Interviewer: How does a binder satisfy a site that mixes opposite charges, exposed backbone and greasy helix surface? The target is the actinobacterial-type integration host factor from Corynebacterium, and the binder is a nanobody, with each chain numbered sequentially.

Target: MALPTLTPGQRKAALDAAHATRTARAQIKRNLKAGTLDPAQVLCSRGDKNIGGITVVQFIAALPRYGRARAKNICTELGIDPGKHLRALGDIQAFRLAHRITPTNKEN

Starting nanobody: QVQLVESGGALVQPGGSLRLSCAASGFTISDTSIRWYRQAPGKEREWVAGMMLLLNITSYEDSVKGRFTISRDDARNTVYLQMNSLKPEDTAVYYCNVELGSEYWGQGTQVTVSS

Designer: It needs hydrogen-bonding partners alongside nonpolar ones. All structures and binding effects here are model predictions, and experiments might show otherwise.

Interviewer: The first candidate is S33M, in the nanobody's CDR1. The serine rests against target D91, with a backbone hydrogen bond.

Designer: It is predicted to weaken binding greatly. Methionine touches target D91, A94 and F95, but the hydrogen bond disappears and binder M52 loses A94. The longer side chain probably crowds its neighbor.

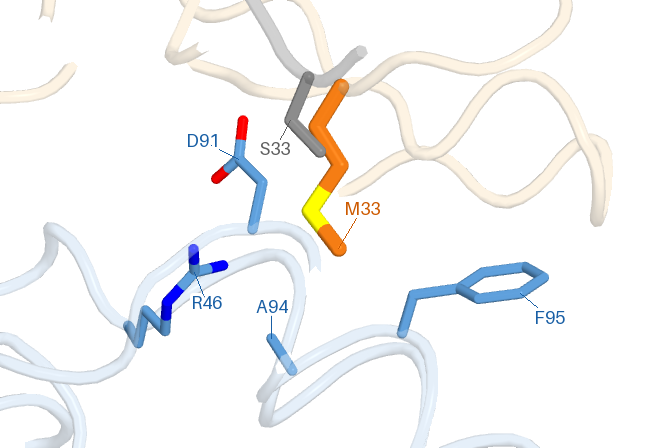
S33M is shown near target R46, D91, A94 and F95, with the old side chain gray, the new one orange and target residues blue. Here and below, any dashes link polar atoms that lie close in one sampled model; the description keeps to bonds found in a majority of the models.

Interviewer: What about S59M in CDR2? This serine lies against target C44 and S45, hydrogen-bonding to both.

Designer: That is predicted to be very harmful, and no reliable binding arrangement emerges. Methionine likely cannot replace the hydroxyl's bonds.

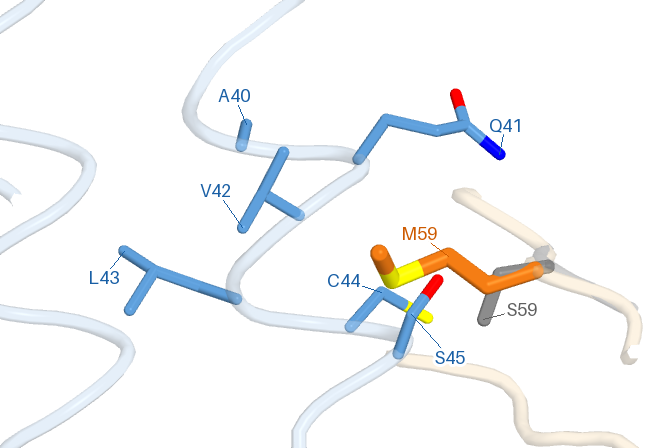
S59M is overlaid on the baseline pose near target Q41, C44 and S45.

Interviewer: Binder R35, in CDR1, forms a salt bridge with target D91 but sits near the positive R46. What does R35G do?

Designer: It is predicted to weaken binding severely, leaving the pose uncertain. The salt bridge probably outweighs any repulsion.

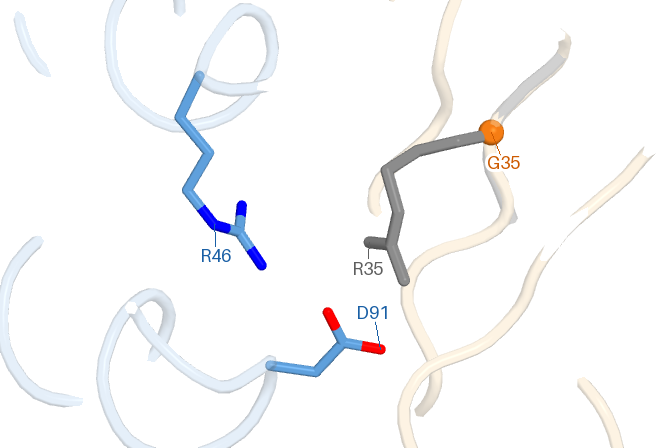
R35G is overlaid on the baseline pose beside target R46 and D91.

Interviewer: And S59F, putting a ring where the serine meets target C44 and S45?

Designer: Again the mutation is predicted to be very harmful, with no dependable pose. Phenylalanine lacks the hydroxyl and may be too bulky.

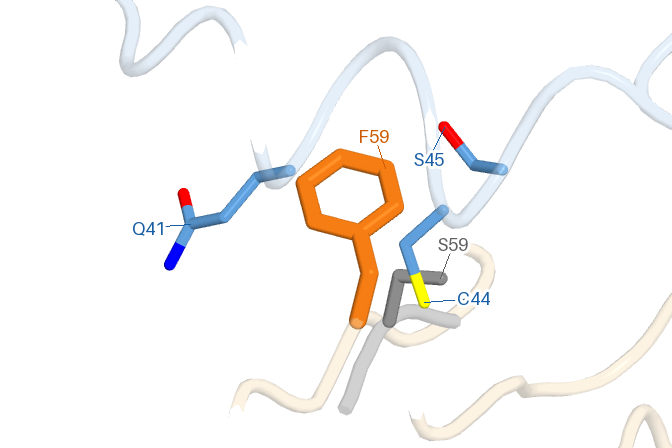
S59F appears with target Q41, C44 and S45.

Interviewer: R35L swaps the arginine paired with target D91 for a nonpolar side chain.

Designer: It is predicted to weaken binding sharply, and the nanobody finds no convincing placement. Hydrophobic bulk apparently cannot substitute for the charge pair.

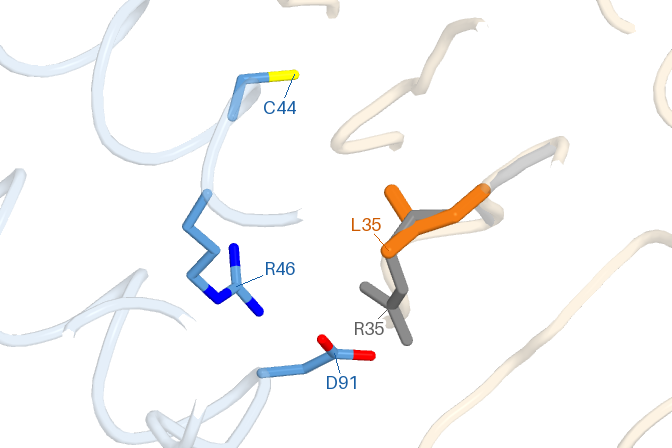
R35L is overlaid on the baseline pose near target C44, R46 and D91.

Interviewer: Binder L54, in CDR2, leans on target F95. How does L54F fare?

Designer: It is predicted to be harmful. The ring still meets F95, and binder E99 no longer sits close to the like-charged D91, so the contacts don't explain the loss.

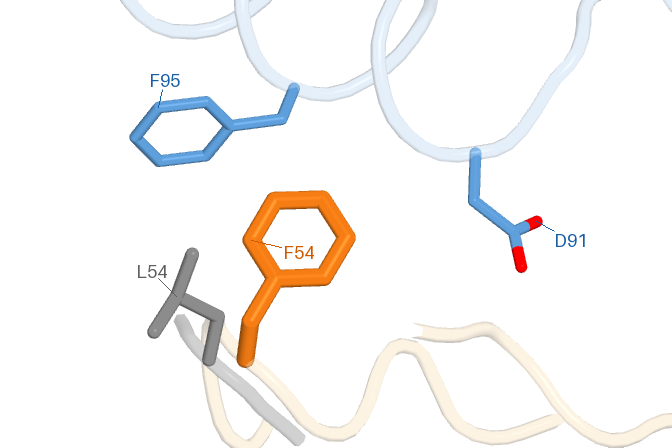
L54F appears with target D91 and F95.

Interviewer: What if R35S puts a small polar group in place of the salt bridge to target D91?

Designer: That is predicted to be very harmful, with the pose unresolved. Glycine, leucine and serine all give up the long, positive side chain, which suggests D91 needs it.

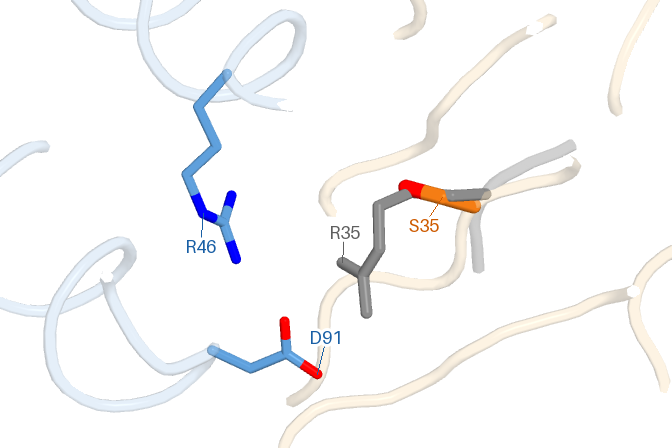
R35S appears with target R46 and D91.

Interviewer: T32S removes a methyl group from a CDR1 residue that only grazes target D91.

Designer: It is predicted to strengthen binding and becomes the baseline. Serine still just brushes D91, but binder E99 gains a backbone-to-backbone hydrogen bond with that aspartate and sheds their close charge repulsion. The benefit is probably indirect, through how the loops settle.

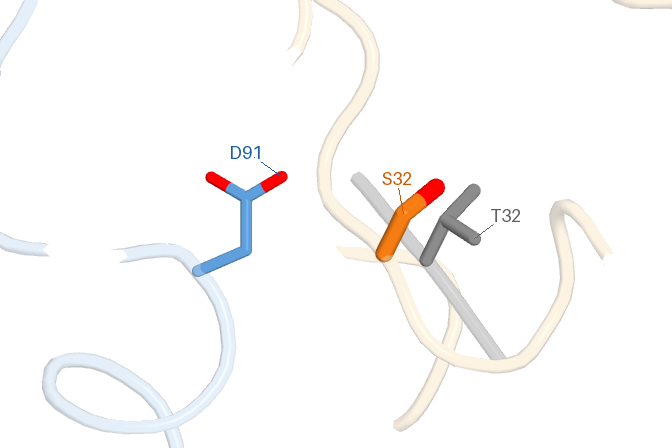
T32S appears beside target D91.

Interviewer: S33R places a positive charge where the serine hydrogen-bonds to target D91. What follows?

Designer: The mutation is predicted to weaken binding greatly, and no trustworthy pose remains. Like methionine, arginine may be too large here, and target R46 could repel it.

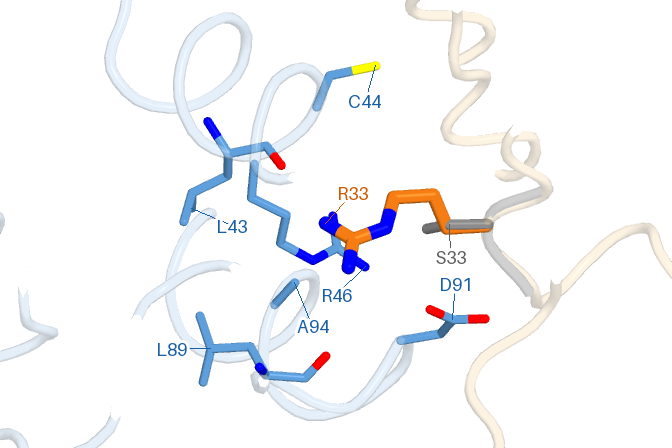
S33R is overlaid on the baseline pose near target R46, D91 and A94.

Interviewer: Binder M52, in CDR2, nestles against target L43, C44 and A94. What about M52F?

Designer: It is predicted to be harmless, with no clear gain, so methionine stays. The ring keeps those contacts and adds F95, suggesting that extra contact alone buys little.

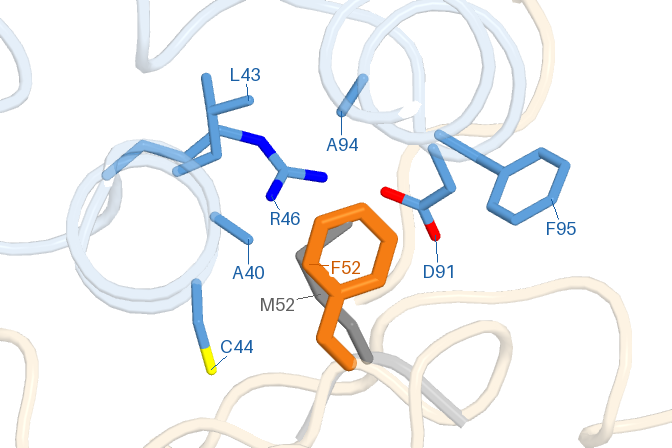
M52F appears with target L43, C44, A94 and F95.

Interviewer: In CDR3, E99 touches target G90 and makes backbone hydrogen bonds with D91. How about E99W?

Designer: That is predicted to be very harmful, yielding no credible pose. The large indole probably cannot fit while those backbones stay paired.

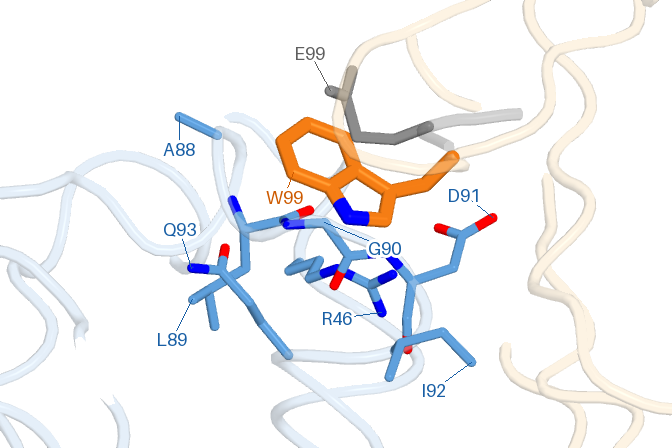
E99W is overlaid on the baseline pose near target G90 and D91.

Interviewer: L54R puts a charged side chain in place of the leucine against target F95.

Designer: This is predicted to be helpful, and it joins T32S in the baseline. Arginine also lies against F95. A cation beside an aromatic ring can be favorable, which might explain its edge over leucine and phenylalanine, though the contacts don't establish that.

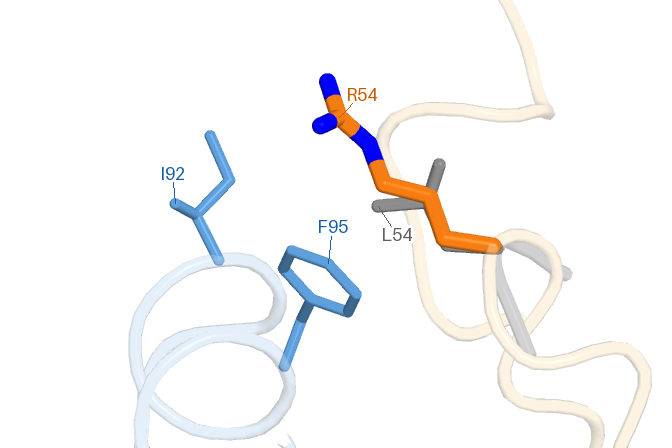
L54R appears with target I92 and F95.

Interviewer: Binder L100, in CDR3, rests on target D91. What happens with L100K?

Designer: It is predicted to weaken binding. Lysine makes no lasting target contact, and binder S33 loses a hydrogen bond to target R46 that the baseline now has. Binder E99 trades its backbone pairing with D91 for a side-chain bond to that backbone, bringing the negative charges close again. Leucine may help hold this arrangement together.

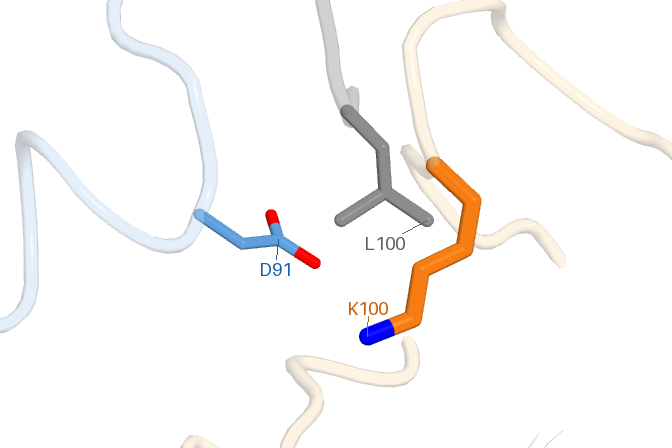
L100K appears beside target D91.

Interviewer: And S32H, enlarging the serine that skims target D91?

Designer: The mutation is predicted to be very harmful. Histidine only brushes D91 and F95, while binder S33 loses its bond to R46 and E99 loses its backbone bonds to D91. Bulk here seems to disturb the neighboring network.

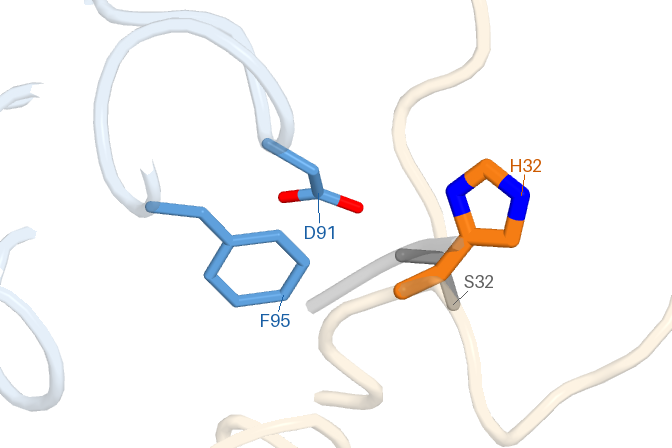
S32H appears with target D91 and F95.

Interviewer: S59P replaces the serine that bonds to target S45 and the backbone of C44.

Designer: It is predicted to weaken binding drastically, with no settled pose. Proline has no hydrogen-bond donor and may also distort the strand.

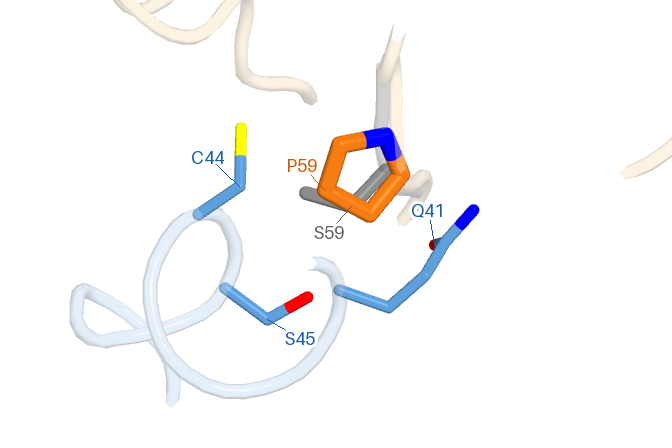
S59P appears with target Q41, C44 and S45.

Interviewer: What does M52F do now that the baseline carries R54? The methionine still touches target L43, C44 and A94.

Designer: This time it is predicted to be very harmful. The ring keeps those contacts and reaches F95 and A98, which doesn't explain the drop. Perhaps it competes with R54 around F95, since the same mutation is tolerated alongside L54.

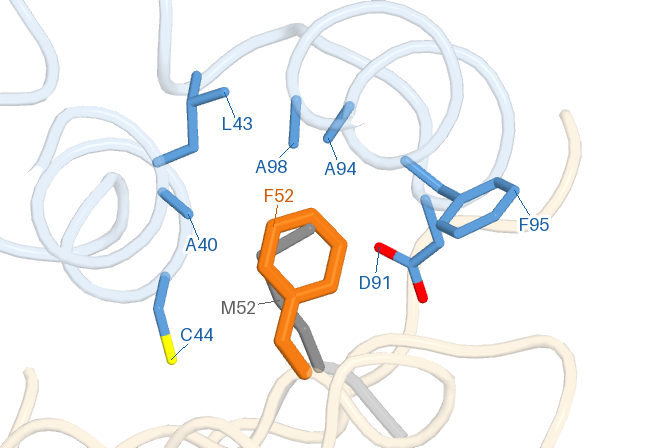
M52F appears with target L43, C44, A94, F95 and A98.

Interviewer: S59V puts a compact, branched side chain at the serine's contact with target C44 and S45.

Designer: That is predicted to weaken binding greatly, again without a reliable pose. Since even valine fares like methionine, phenylalanine and proline, the missing hydroxyl is the likeliest common cause.

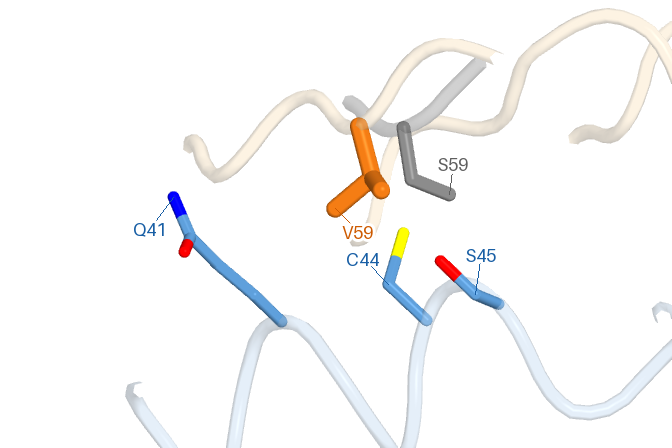
S59V appears with target Q41, C44 and S45.

Interviewer: E99N puts a shorter, neutral amide at the position touching target G90 and bonding to D91.

Designer: It is predicted to strengthen binding and is carried forward. The G90 contact and backbone bonds all persist. Removing a negative charge near D91 plausibly helps, and asparagine avoids tryptophan's bulk.

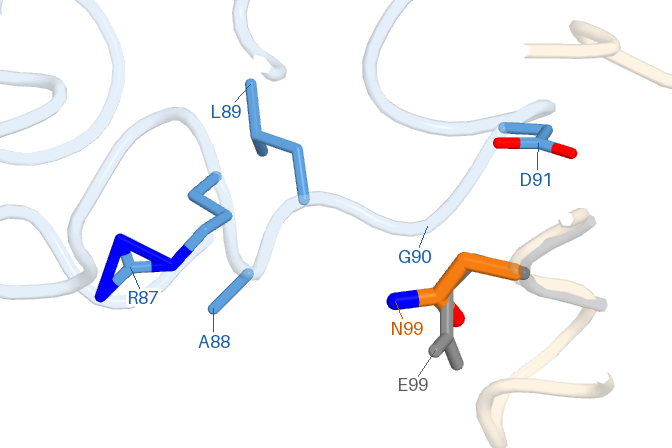
E99N appears with target A88, G90 and D91.

Interviewer: Which design comes out best overall?

Designer: The one combining T32S, L54R and E99N. It is predicted to bind much more strongly than the start, and its interface is modelled with confidence.

Final nanobody: QVQLVESGGALVQPGGSLRLSCAASGFTISDSSIRWYRQAPGKEREWVAGMMLRLNITSYEDSVKGRFTISRDDARNTVYLQMNSLKPEDTAVYYCNVNLGSEYWGQGTQVTVSS

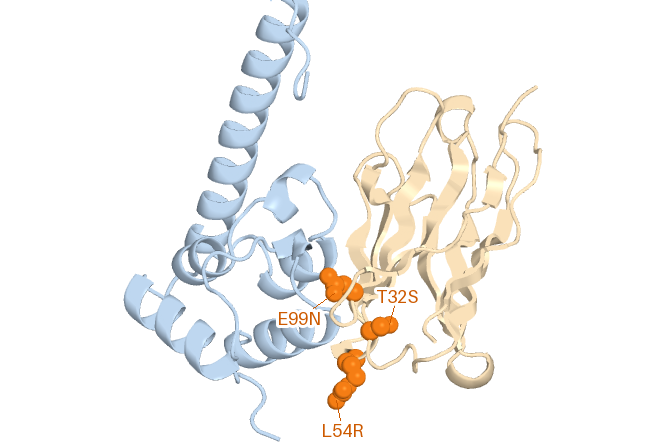
The whole final complex shows the target in pale blue, the binder in pale orange and the mutated side chains as orange spheres.

Interviewer: So what does this target want from a binder?

Designer: The predictions favor a close polar network around target D91. Binder R35 supplies the salt bridge, a small S33 bonds to both D91 and R46, and a modest, neutral N99 pairs with the backbone. Serine at 32 and leucine at 100 appear to support that network.

At target C44 and S45, they favor the hydroxyl of binder S59. Flexible M52 covers target L43, C44 and A94, while R54 and L55 meet F95. Binder W47, I57 and T58 complete the interface along target Q41 to D48, though no candidate varies them or L55.

The changes to avoid are bulk at binder positions 32, 33 and 99, losing R35 or S59, lysine at 100, and phenylalanine at 54 or, alongside R54, at 52. In these predictions, preserving the hydrogen bonds and salt bridge matters more than touching additional surface.